Student: The target is gluconokinase, with this sequence: MGVSGCGKTTIGQLLSSHLNLPFFDGDNFHPEINIKKMSSGIPLTDEDRLPWLTSLSENLTKWELTGGAVLACSALKEYYRQILLSSQIPVTWVFLDGNMDIIKQRLDSREGHYMPSTLLSSQFGLLERPQYGIHVNISSTPELIVQEILKKLKA

The starting minibinder is: QHHSAVVYAPLPPPGAGGGDQTPFELFMELMFFQMLFFGQDTFSEKELEELIEYIENMIKDPDLSEEEKEQLRNFKREREKELREQRRRRLLNQ

Predicted starting complex, target first:
């Protein structure tokens, strides 16, 4: 029902399997009130996000102490990522860089029902891409993406 | 030494769905994503108009269930409220 099946979840699950680590989906850590707001079409505020991000930060500390984990999370802004890092546990960031044209194709119908490209480009323009971590182009299959991540983790 | 990784993806990669995710499901995932990370006034008036029209066309799809159409109507209703508020603020600031 909630946000699931996102590419980060698929890649995260494959990556966790290859690394023999537990997988967690950050969207499962939202308070119920946040879920209700988003399902109603109402955007969250930073005040709404803070308990969610704080909880994830605390769990990252716990998971690293028990051997590590793979977390799928959509921390789009540097401010949110800094909240996650406030635990001072170093983690490896893996940024999956999307392809807007492919998303538009999947949203468009063959019968003339299509998503305006300017709307998608506006949303992409709001992304604050991290200047650190592993960056991977997601134009290939999930297994190939995971192999590239694994290669870069080794380096 | 650390062992944890955080995987971050703004949009789903190609091939992850393998053609089994419908355009409705992808749209709702993107809208949920939008609600999660972006605040009010993320869309311009023109973008809101375009988004509302896109939703109206999707509601006409006979393959959608009534529950799915009602979800789209809820999202449309909130975007219409946002558009009306932006227009009101613009007129009051003249």
């Amino acid at each position: 029902m909630g946000v699931s099946g996102c590419g980060k979840t698929t890649i995260g699950q494959l990556l966790s399997s290859h690394l023999n680590l537990p997988f967690f989906d950050g969207d499962n850590f939202h308070p119920e009130i946040n879920i209700k707001k988003m399902s109603s079409g109402i955007p969250l505020t930073d005040e709404d996000r803070l308990p969610w991000l704080t909880s994830l930060s605390e769990n990252l500390t716990k998971w690293e102490l028990t051997g590590g984990a793979v977390l799928a999370c959509s921390a789009l802004k540097e401010y949110y990522r800094q909240i996650l890092l406030s635990s001072q546990i170093p983690v490896t960031w893996v940024f999956l860089d999307g392809n807007m044209d492919i998303i538009k194709q999947r949203l468009d119908s063959r019968e003339g029902h299509y998503m305006p490209s300017t709307l998608l480009s506006s949303q992409f323009g709001l992304l604050e891409r991290p200047q650190y971590g592993i960056h991977v182009n997601i134009s290939s299959t999930p297994e190939l993406i995971v192999q590239e991540i694994l290669k870069k983790l080794k380096a | 030494q650390h062992h944890s990784a955080v995987v971050y993806a703004p949009l789903p990669p190609p091939g992850a769905g393998g053609g089994d995710q419908t355009p409705f499901e992808l749209f709702m995932e993107l809208m949920f994503f939008q609600m999660l990370f972006f605040g009010q006034d993320t869309f311009s008036e023109k973008e809101l108009e375009e988004l509302i029209e896109y939703i109206e066309n999707m509601i006409k799809d006979p393959d959608l269930s009534e529950e799915e159409k009602e979800q789209l109507r809820n999202f449309k209703r909130e975007r219409e409220k946002e558009l009306r508020e932006q227009r009101r603020r613009r007129l009051l600031n003249q």

Every structure and binding outcome here is a computed prediction, not a measurement.

In the first step, what do A9S and P10N do to the binder?

Tutor: The design ranks better and becomes the incumbent. At the end of the binder's strand, S9 keeps alanine's contact with target L96 and adds a hydrogen bond to its backbone. In the following loop, N10 keeps proline's contacts with target F95 and L127, reaches F124 and bonds to the backbone of G98. These polar anchors plausibly help, though neither mutation can be credited alone.

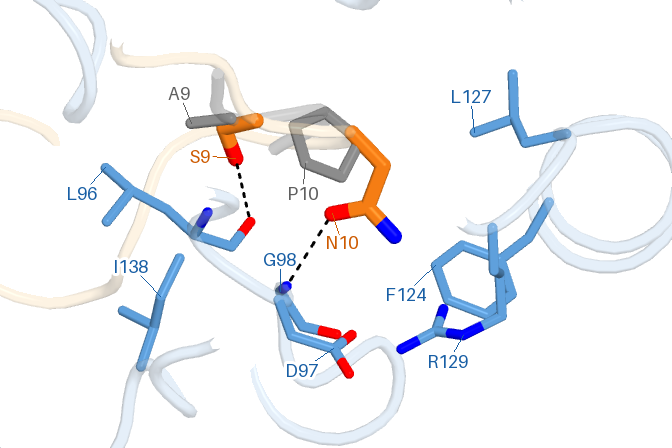
A9S and P10N near target L96, G98 and L127, with old side chains gray, new ones orange and target residues blue. Each close-up shows one of several predicted models, with close polar atoms joined by dashes; the text goes by what most predictions agree on, which may be fewer bonds.

Student: What about P12D with M58R?

Tutor: It ranks far worse. Binder P12, in a loop, rested against target C6, while M58, on the second helix, only grazed target H113. The mutant cannot be placed reliably on the target, so its contacts explain nothing. Losing proline's rigidity is one possibility, but either new charge could be responsible.

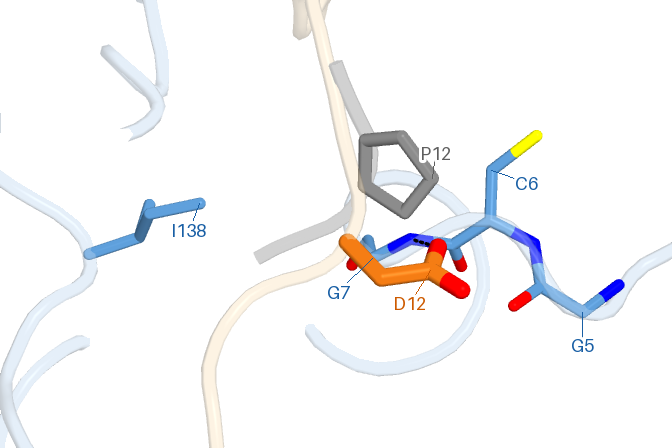
P12D beside target G5, C6 and G7.

Student: And Y8R with N10D?

Tutor: That pair is predicted to weaken binding. The binder's Y8 lay among target L76, R81, W93, F95 and P130. Arginine keeps the strand pairing and finds new hydrogen bonds, but brings a positive charge near target R81. D10 loses asparagine's bond to target G98 and sits close to the negative D97. Either repulsion could contribute.

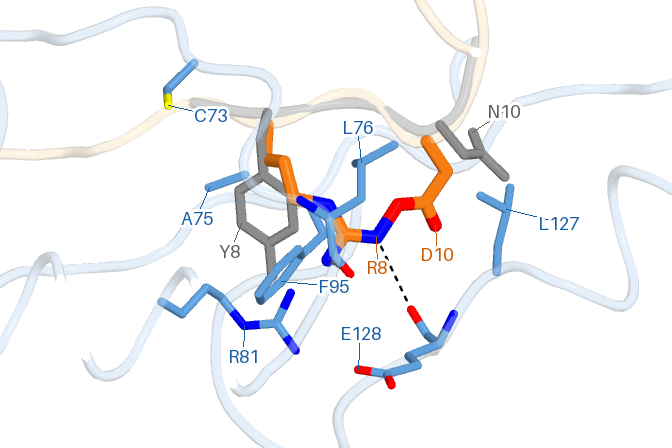
Y8R and N10D with target L76, R81, F95 and L127.

Student: How do P13S and M35V fare?

Tutor: Worse than the incumbent. In the binder's loop, S13 keeps proline's contact with target I138 but loses G7. On the first helix, M35 reached target M38, G41, I42 and P43 and made a backbone hydrogen bond with L44. The shorter, branched valine only brushes P43 and F124. That looks the larger loss, but the mutations are not separated.

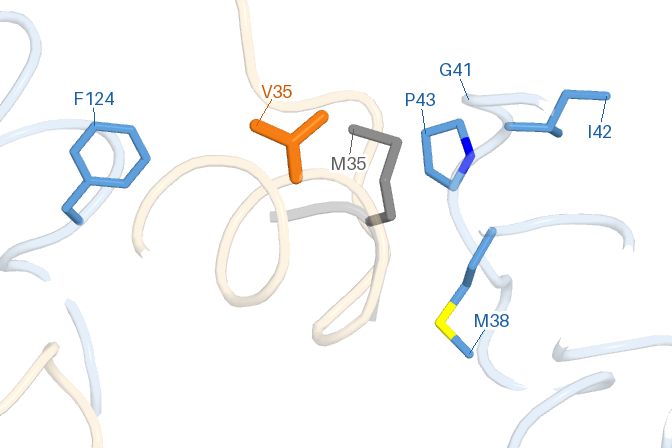
M35V near target M38, G41, I42 and P43.

Student: What happens with A5V and V6L?

Tutor: Together they are predicted to be harmful. Both binder strand positions keep their backbone bonds, position 5 to target A69 and L71, and position 6 to T92 and V94. Leucine also meets the same hydrophobic pocket as valine, formed by target L60, L71, V91 and W93. Binder H2 loses its contacts nearby, but the cause remains unclear.

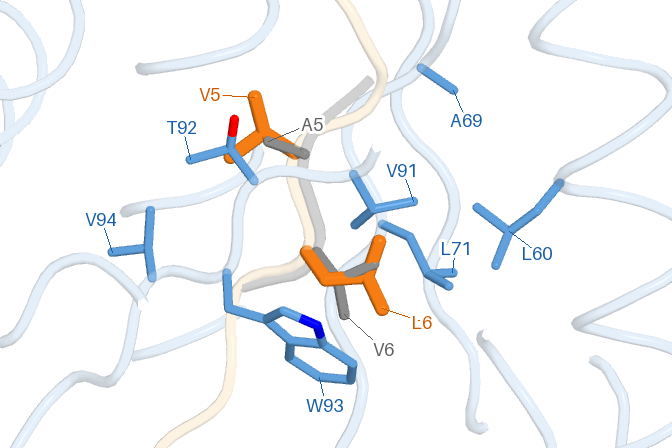
A5V and V6L among target L60, A69, L71 and W93.

Student: What does F32D do?

Tutor: The design ranks far worse. On the binder's first helix, F32 lay against target V3 and M38, whereas aspartate makes no lasting contact. A small charged group is probably a poor substitute for a ring covering that greasy surface.

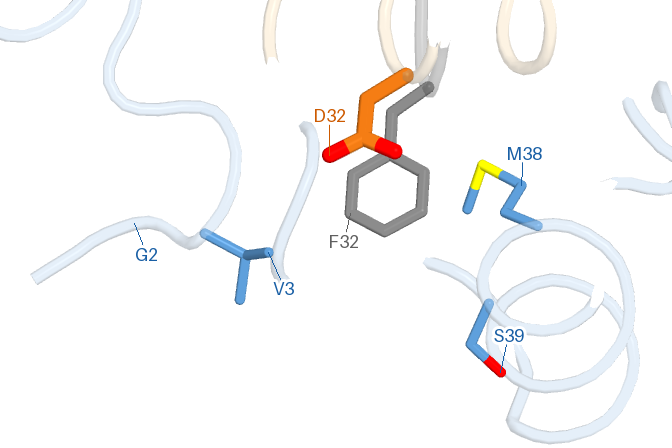
F32D beside target V3 and M38.

Student: And F37N, on the same helix?

Tutor: It is predicted to strengthen binding, and joins S9 and N10 in the incumbent. The binder's phenylalanine touched target A75, L76 and Y80. Asparagine hydrogen-bonds to the backbone of target S74 and L76, while its own backbone bonds to Y80. This loop's exposed backbone seems to suit an amide better than a ring.

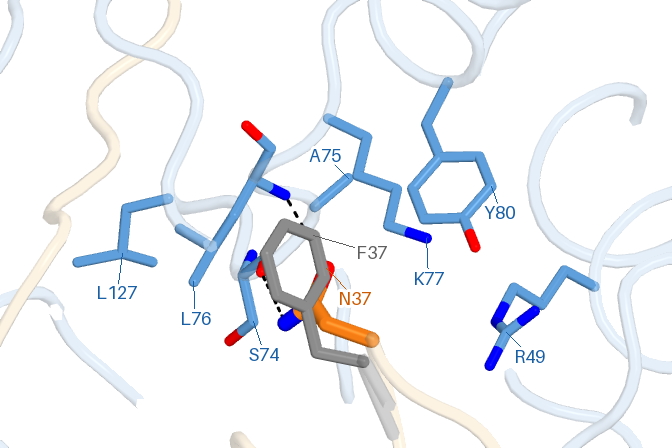
F37N with target S74, A75, L76 and Y80.

Student: What comes of V6I?

Tutor: The ranking hardly moves, so the incumbent stays. Binder I6 keeps valine's strand pairing and its contacts with target L60, L71, V91 and W93. The pocket apparently accepts the extra carbon without rewarding it.

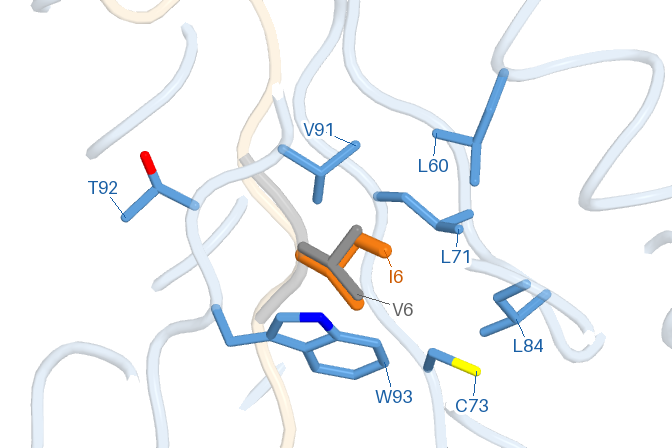
V6I among target L60, L71, V91 and W93.

Student: How about E78N?

Tutor: It is predicted to be harmless, but is not kept. On the binder's third helix, glutamate leaned against target G41 and I42. Asparagine retains G41 and trades I42 for a hydrogen bond to the backbone of S40, seemingly an even exchange.

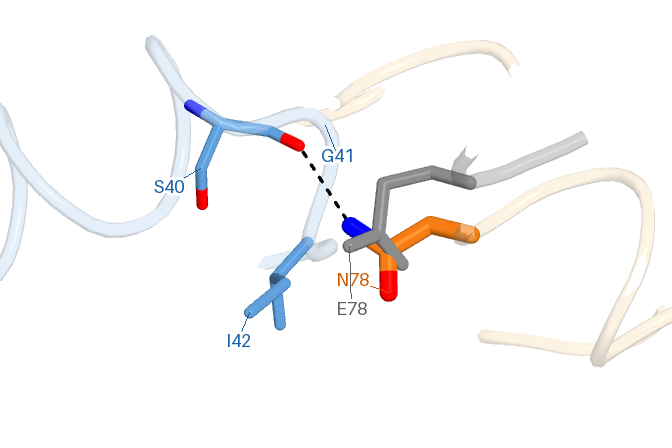
E78N beside target S40, G41 and I42.

Student: What if V6I comes with L36E?

Tutor: The pair ranks level with the incumbent, which stands. Binder I6 fills the same pocket as before. On the first helix, E36 keeps leucine's contacts with target M38, W52 and R49, loses S74 and gains a hydrogen bond to H30. It also approaches the negative target D27, which may cancel that gain.

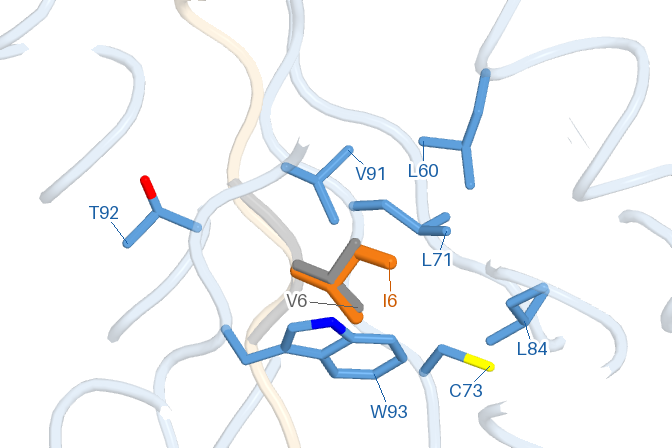
V6I with target L60, L71, V91 and W93.

Student: What does Q21E change?

Tutor: Predicted binding is about the same, and Q21 stays. This binder loop residue hardly reached target R106. Glutamate forms a salt bridge with target R110 and a backbone bond to Y114, but binder P12 and A16 lose hydrogen bonds elsewhere, perhaps offsetting them.

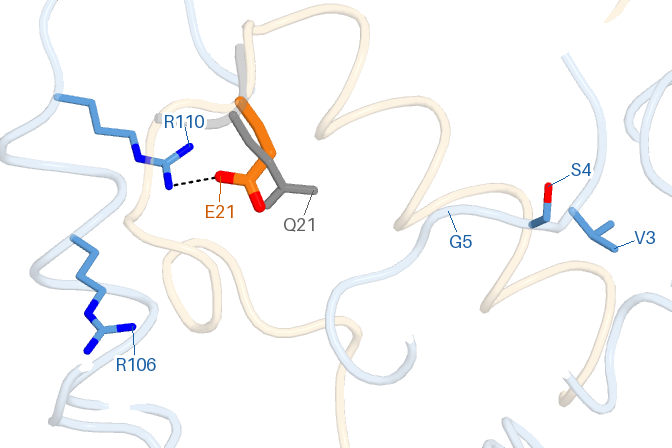
Q21E near target R106 and R110.

Student: And L36E by itself?

Tutor: It ranks about the same and is not adopted. Binder E36 again bonds to target H30 while sitting near D27. Its carbon stem still touches target M38 and W52, which may be why it can stand in for leucine.

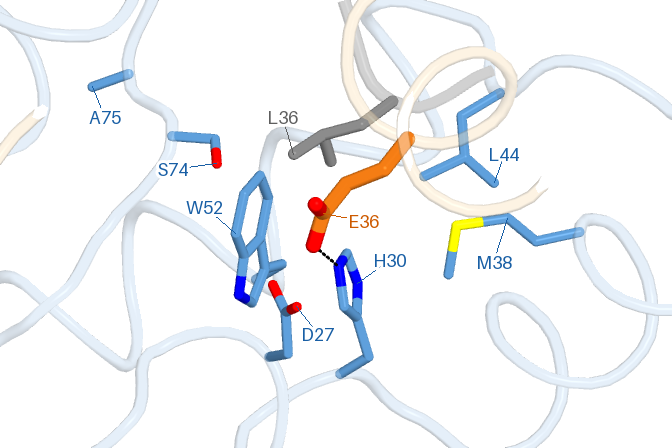
L36E among target D27, H30, M38 and W52.

Student: What about Q1E with Y8M?

Tutor: They are predicted to be harmless, leaving the incumbent in place. At the binder's tip, Q1 only skimmed target E64, and glutamate holds nothing consistently. M8 keeps the strand pairing and contacts with target R81 and W93, trading V94, F95 and P130 side contacts for A75. A ring therefore seems dispensable here.

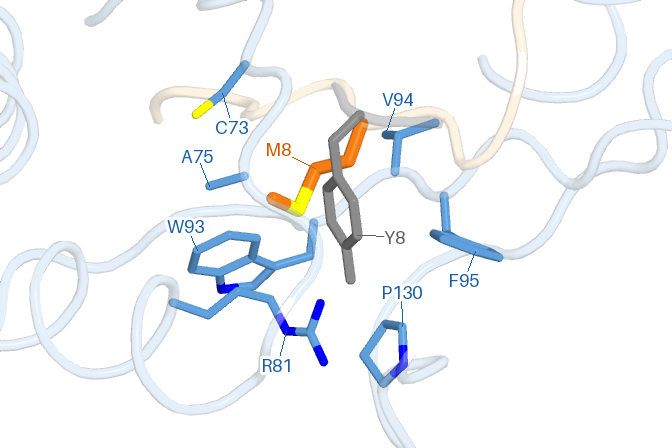
Y8M near target A75, R81, W93 and F95.

Student: How does V6I do with F43Y?

Tutor: There is no real change in rank, and neither is kept. Binder I6 repeats valine's contacts. In a binder loop, Y43 rests on target L119 just as phenylalanine did, and its hydroxyl finds no partner on the target.

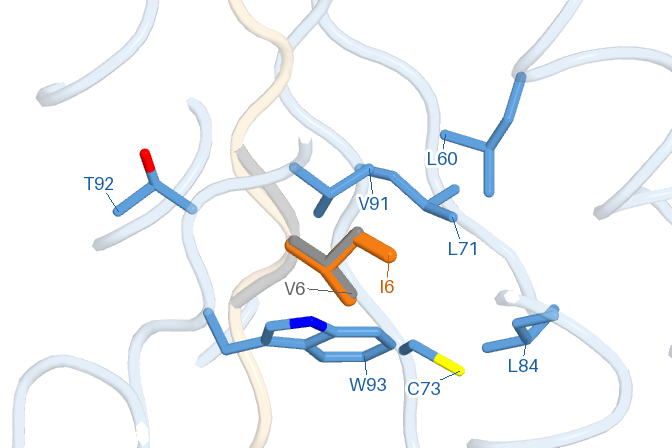
V6I beside target L60, L71 and W93.

Student: And F33E with L36E?

Tutor: This design ranks better and becomes the incumbent. On the binder's first helix, F33 scarcely met target S74. Glutamate hydrogen-bonds to that serine and forms a salt bridge with target K8. Binder E36 again bonds to target H30 near D27. Since L36E alone was neutral, F33E likely supplies the gain, although it appears only alongside E36.

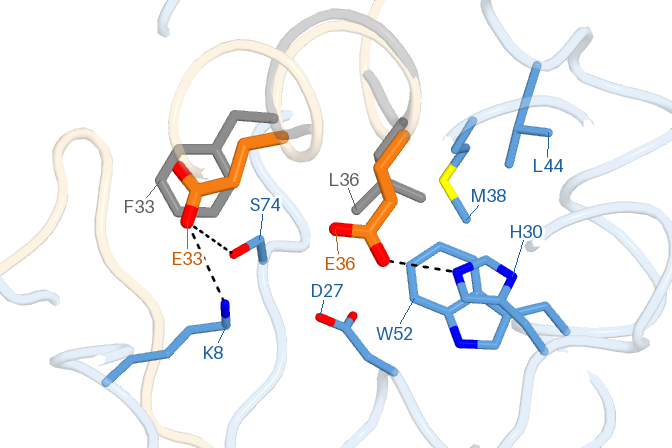
F33E and L36E with target K8, D27, H30 and S74.

Student: Which design is best overall?

Tutor: That one, which carries A9S, P10N, F33E, L36E and F37N. It ranks far better than the start, with a confidently predicted interface.

Its sequence is: QHHSAVVYSNLPPPGAGGGDQTPFELFMELMFEQMENFGQDTFSEKELEELIEYIENMIKDPDLSEEEKEQLRNFKREREKELREQRRRRLLNQ

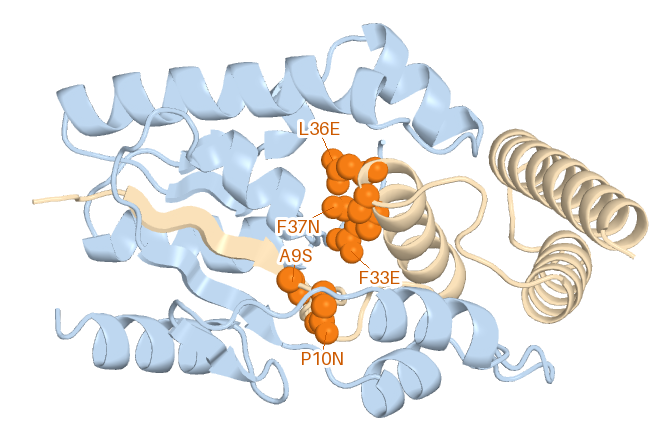
The final complex, with the target pale blue, the binder pale orange and side chains that differ from the start as orange spheres.

Student: So what does this target want from a binder?

Tutor: The predictions favor a strand, binder residues 4 to 9, paired through its backbone with target A69 to C73 and T92 to L96. Valine or isoleucine suits position 6, tyrosine or methionine suits 8, and serine and asparagine at 9 and 10 reach the target's backbone.

On the first helix, they favor hydrophobic side chains facing target M38, namely F32 and probably M35. Polar ones do better where partners await: glutamate at 33 for target K8, and asparagine at 37 for the S74 to L76 backbone. Position 36 takes leucine or glutamate, and 21, 43 and 78 tolerate the changes tried.

They argue most clearly against aspartate at binder position 32. Evidence from paired mutations also cautions against like charges beside target R81 and D97, shortening binder M35, replacing its prolines at 12 and 13, adding arginine at 58, and enlarging 5 and 6 together.